# Designing a minibinder for a nuclear transport factor 2 family protein

The target is a nuclear transport factor 2 family protein from Negativicutes.

Target sequence: MPAVEAAAVQAGATSNREATSVLADKLALKELVDTFSILADEKNGIAQEALFTKDAVVENYSDGKLMTSLTGRENIGKAFDDFLKTQDVVYHINGQQVVDIKGNTATGTSYCYVVLISTQNGRQVKRSGGTRYHDTYVKQDGKWLIKKRMADFVWTEYGDLPLTKQEG

The site spans a helix, several strands and nearby loops, mixing hydrophobic, polar and charged side chains. The binder is an 85-residue, three-helix protein.

Starting binder: MSKIKKHLKEFIEFFEKAIEKLENGTVTDEEVNNEVVKKLHEAHEFLYLAFADSEDIDEEIEELKEKLKKARKEAYDAIDEWLKN

All structures and effects on binding here are a model's predictions, not measurements. Every mutant is made from, and compared with, the best binder so far, called the incumbent.

## 1. N33L/D80E

Problem: What do N33L in helix 2 and D80E in helix 3 do?

Solution: Affinity is expected to stay about the same, so the incumbent remains. Binder N33 packs against target L161, P162 and L163 and hydrogen-bonds to the L163 backbone, whereas leucine only grazes L163. Binder E80 loses aspartate's salt bridge to target R123. These contacts seem dispensable here.

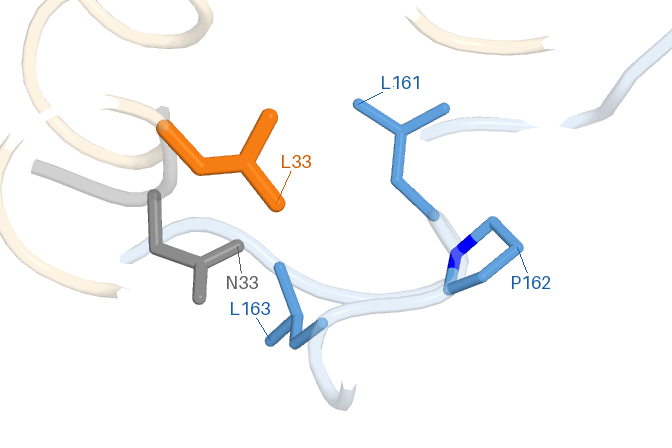
N33L beside target L161, P162 and L163, with the old side chain gray, the new one orange and target residues blue. Only one of the repeated predictions is pictured each time, with dashes for its possible hydrogen bonds; the description keeps to bonds found in a majority of the models.

## 2. H44Y/Y76W

Problem: How do the larger rings of H44Y in helix 2 and Y76W in helix 3 fare?

Solution: No real change in affinity is expected, and neither is kept. Like histidine, binder Y44 contacts target F83 and hydrogen-bonds to T86, and it also reaches Q120. Binder W76 extends tyrosine's packing on target Q120 and N121 to R123 and V125, without evident net benefit.

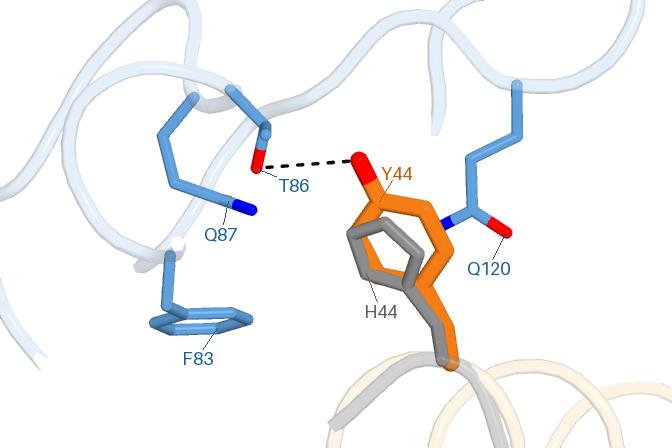
H44Y with target F83, T86, Q87 and Q120.

## 3. D29N/H41D

Problem: What follows from D29N/H41D, both in helix 2?

Solution: The pair is expected to enhance affinity greatly and becomes the incumbent. Binder H41 rests against target V125, R127 and Y158. Aspartate instead forms a salt bridge with R127 and hydrogen bonds to Q120 and Y158. Binder N29 makes no lasting contact, so D41 is the likelier cause, though the mutations are not separated.

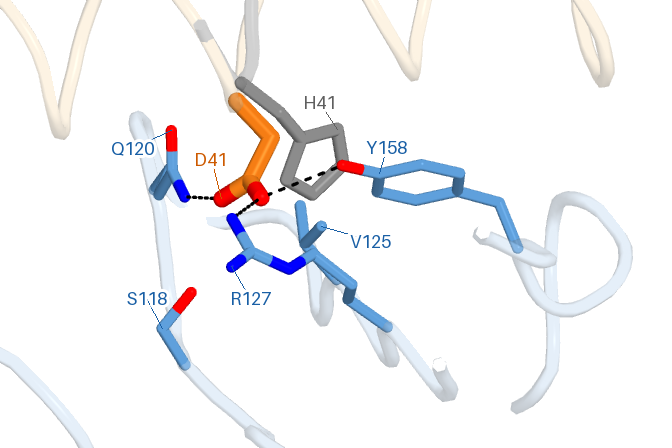
H41D among target Q120, V125, R127 and Y158.

## 4. D41L

Problem: What happens with D41L, which swaps charge for a hydrophobic group?

Solution: A large reduction in affinity is expected, so binder D41 stays. Leucine packs against target Q120, V125 and Y158 but makes neither the hydrogen bonds nor the R127 salt bridge. This spot apparently needs polar partners more than packing.

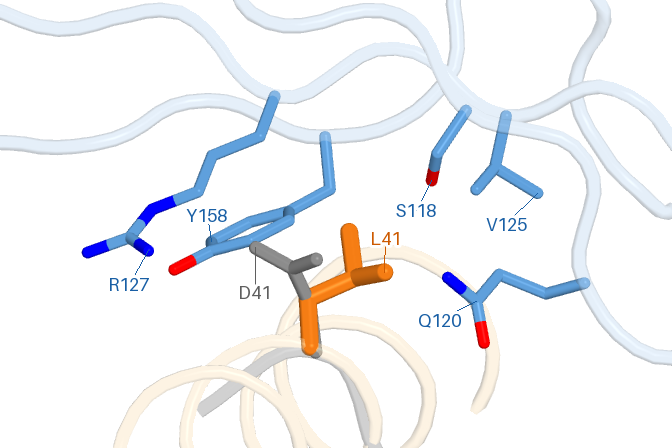
D41L among target Q120, V125, R127 and Y158.

## 5. Y48R/A52L

Problem: What about Y48R in helix 2 with A52L in the following loop?

Solution: This mutant is expected to reduce affinity sharply and is dropped. Binder Y48 lies against target D82, F83 and T86, while A52 skims L70, N75 and A79. The mutant cannot be placed reliably, so lost aromatic packing and crowding are only guesses.

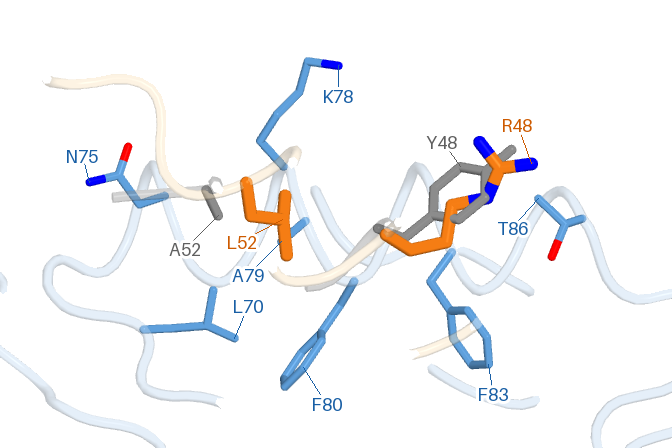
Y48R/A52L laid onto the incumbent's pose, near target L70, N75, A79, F83 and T86.

## 6. Y76V

Problem: How does Y76V in helix 3 compare?

Solution: It is expected to reduce affinity and is not kept. Binder Y76 hydrogen-bonds to target Q120 and packs against Q120, N121 and R123. Valine reaches only N121, probably being too short to cover this patch.

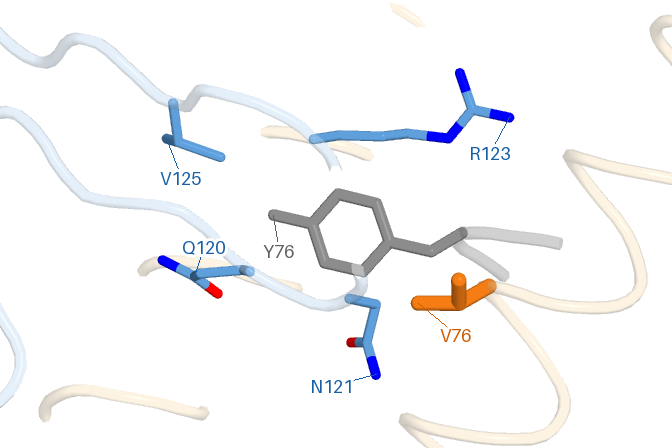
Y76V with target Q120, N121, R123 and V125.

## 7. K38L/D41R

Problem: What does K38L/D41R do to helix 2?

Solution: Much lower affinity is expected, and the incumbent stands. Binder K38, which packs on target Y158, is replaced along with D41. An arginine facing target R127 could turn attraction into repulsion, but the mutant's position is too uncertain to confirm this.

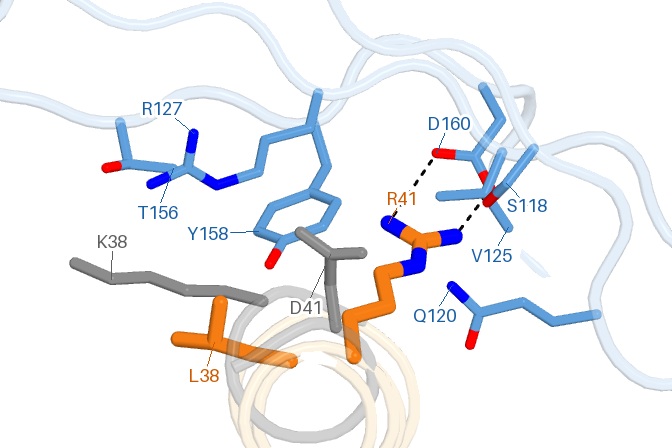
K38L/D41R near target Q120, V125, R127 and Y158.

## 8. D56K

Problem: What comes of reversing a loop charge with D56K?

Solution: It is expected to enhance affinity and is carried forward. Neither side chain touches the target consistently, so contacts do not explain the gain. Overall charge or loop conformation might contribute.

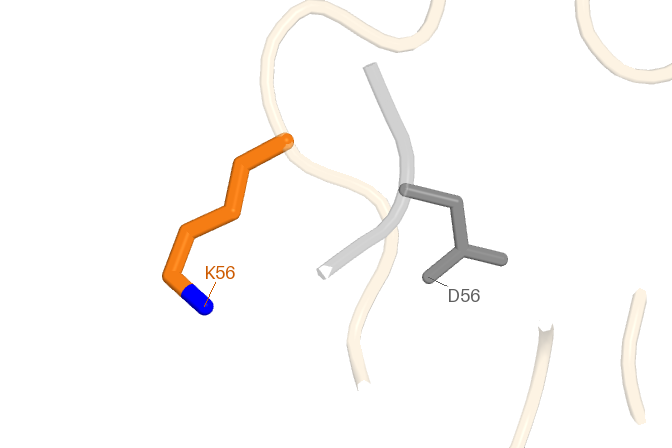
D56K, with no target residue close enough to draw.

## 9. F11M/E42V/D80E

Problem: How does F11M/E42V/D80E, with a mutation in each helix, fare?

Solution: The combination is expected to reduce affinity and is set aside. Methionine loses binder F11's packing on target M67. Valine removes binder E42's negative charge near target D63, and binder E80 keeps the salt bridge to target R123. Losing the ring is a plausible but unisolated cause.

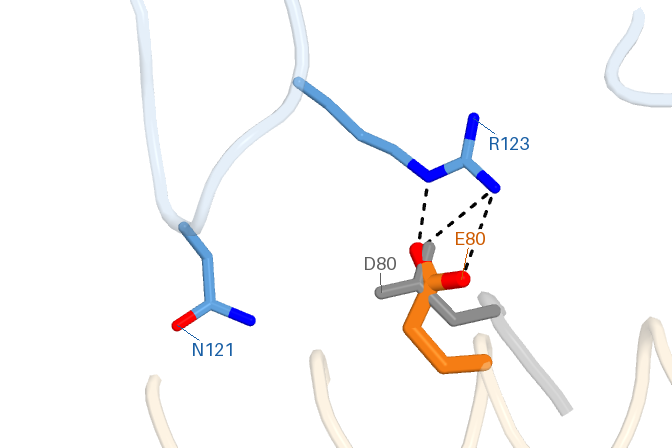
D80E with target N121 and R123.

## 10. H7N

Problem: What is the effect of H7N in helix 1?

Solution: Affinity is expected to fall steeply, so histidine stays. Binder H7 hydrogen-bonds to the backbone of target L66 and packs on M67. In this setting asparagine hardly reaches either, which probably loosens helix 1's hold on the strand.

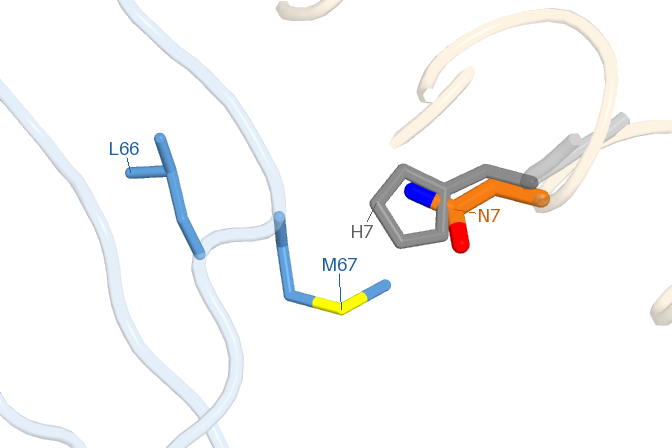
H7N beside target L66 and M67.

## 11. L40Q

Problem: What does L40Q in helix 2 change?

Solution: The mutation is expected to reduce affinity and is discarded. Both side chains merely brush target Q120. Binder V37 loses contact with target Y158, and binder H44 with Q120, suggesting that leucine helps position the helix.

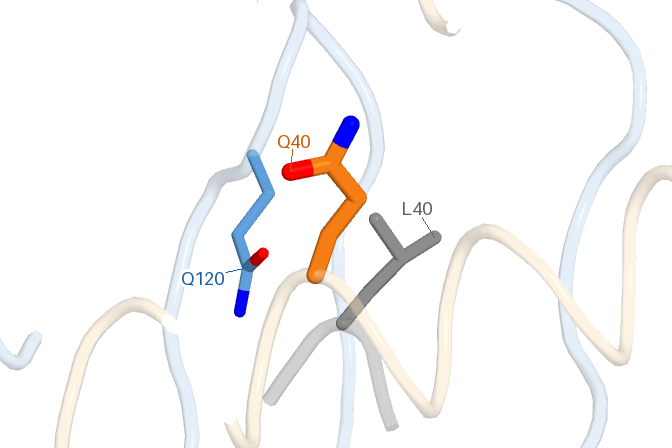
L40Q near target Q120.

## 12. L40N/N85W

Problem: And L40N with N85W at the binder's C-terminus?

Solution: A large loss of affinity is expected, leaving the incumbent in place. The faint contacts of binder L40 with target Q120 and binder N85 with target K165 disappear. Binder V37 and H44 lose the same packing as with L40Q, again hinting that a polar residue 40 unsettles the helix, though tryptophan may contribute.

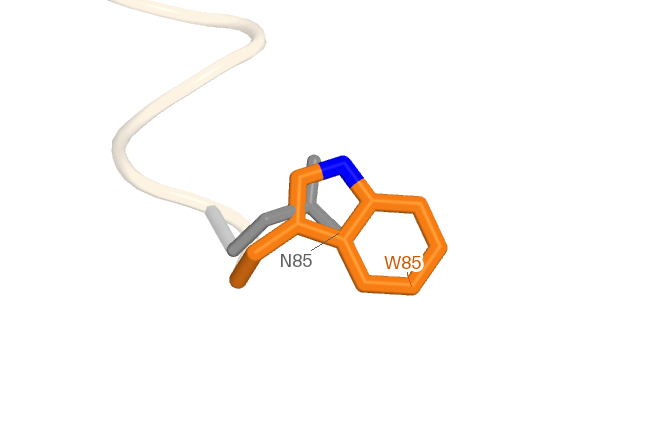
N85W, with the old binder laid onto the new pose and no target residue close enough to draw.

## 13. A52V

Problem: How does A52V behave in the loop after helix 2?

Solution: Reduced affinity is expected, and alanine is retained. Its light contact with target L70, N75 and A79 shifts to S69, L70 and T71, while binder D53 stops packing on L70. The branched side chain may displace the loop.

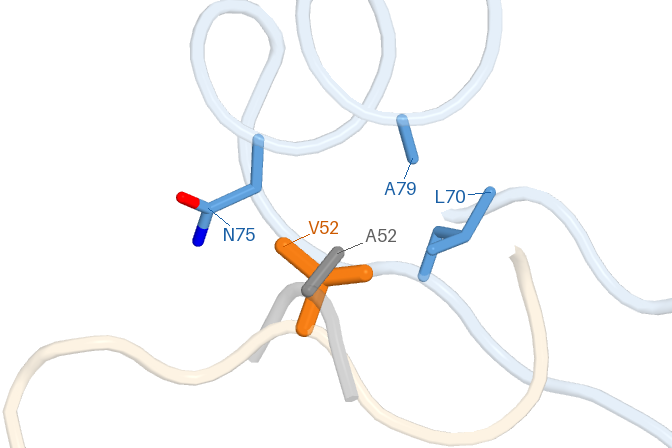
A52V with target L70, N75 and A79.

## 14. K3L/H7N/Y76W

Problem: What happens when K3L in helix 1 joins H7N and Y76W?

Solution: Together they are expected to enhance affinity, and all enter the incumbent. Binder L3 packs on target L66, which lysine only grazes. Binder N7 now hydrogen-bonds to target K65 and the backbones of L66 and M67, and binder E10 gains a salt bridge to K65. Binder W76 gives up tyrosine's hydrogen bond to target Q120 but adds packing on V125.

Since H7N alone fares poorly, leucine may seat helix 1 where asparagine can reach the strand, although no mutation's share is isolated.

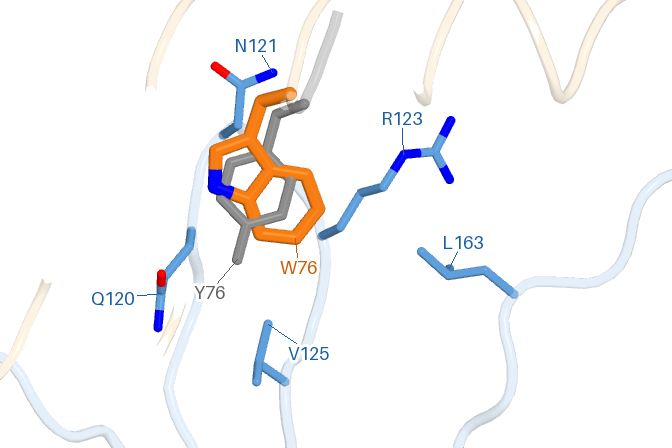
Y76W with target Q120, N121, R123 and V125.

## 15. L3K/D41M

Problem: What results from L3K in helix 1 with D41M in helix 2?

Solution: The pair is expected to reduce affinity greatly and is not adopted. Binder K3 hardly meets target L66, and binder N7 loses its hydrogen bonds to the target backbone, consistent with support from L3. Binder M41 packs on target Q120 and Y158 but lacks aspartate's hydrogen bonds and salt bridge. Either mutation could be responsible.

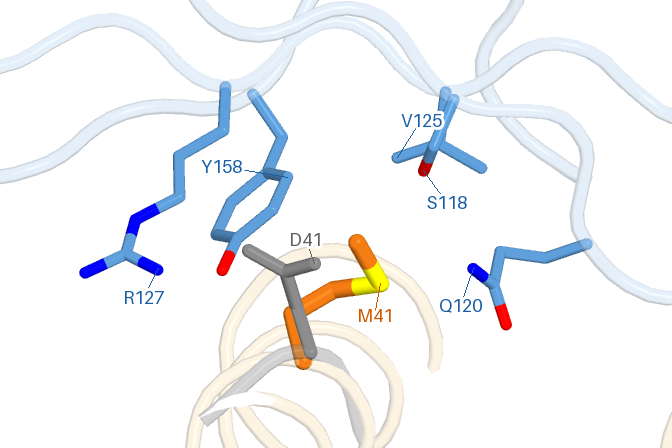
D41M among target Q120, V125, R127 and Y158.

## The resulting binder

The best design is mutant 14, carrying K3L/H7N/D29N/H41D/D56K/Y76W. It is expected to bind far more strongly than the start, with a confidently modelled interface.

Final binder: MSLIKKNLKEFIEFFEKAIEKLENGTVTNEEVNNEVVKKLDEAHEFLYLAFADSEKIDEEIEELKEKLKKARKEAWDAIDEWLKN

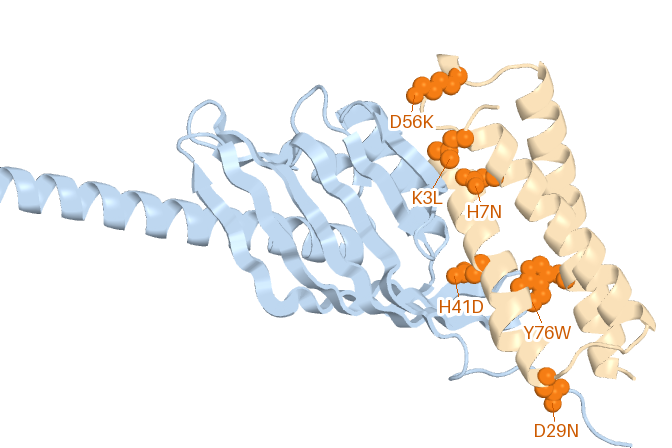
The final complex, with the target pale blue, the binder pale orange and changed side chains as orange spheres.

## What this target wants

The predictions favor aspartate at binder position 41, pairing with target R127, Q120 and Y158. Every mutant with a hydrophobic or positive residue there fares much worse.

They also favor a large aromatic at binder 76 against target Q120, N121 and R123. Along target K65 to M67, binder L3 and N7 appear to work together, with F11 packing alongside. Binder H44, Y48 and L49 cover the target helix around F80 and F83, although their individual importance is not established.

At the margins, the predictions favor leucine at binder 40, a small alanine at 52 and lysine at 56. They argue against polar residues at 40, added bulk at 52, a short side chain at 76, and introducing N7 on its own.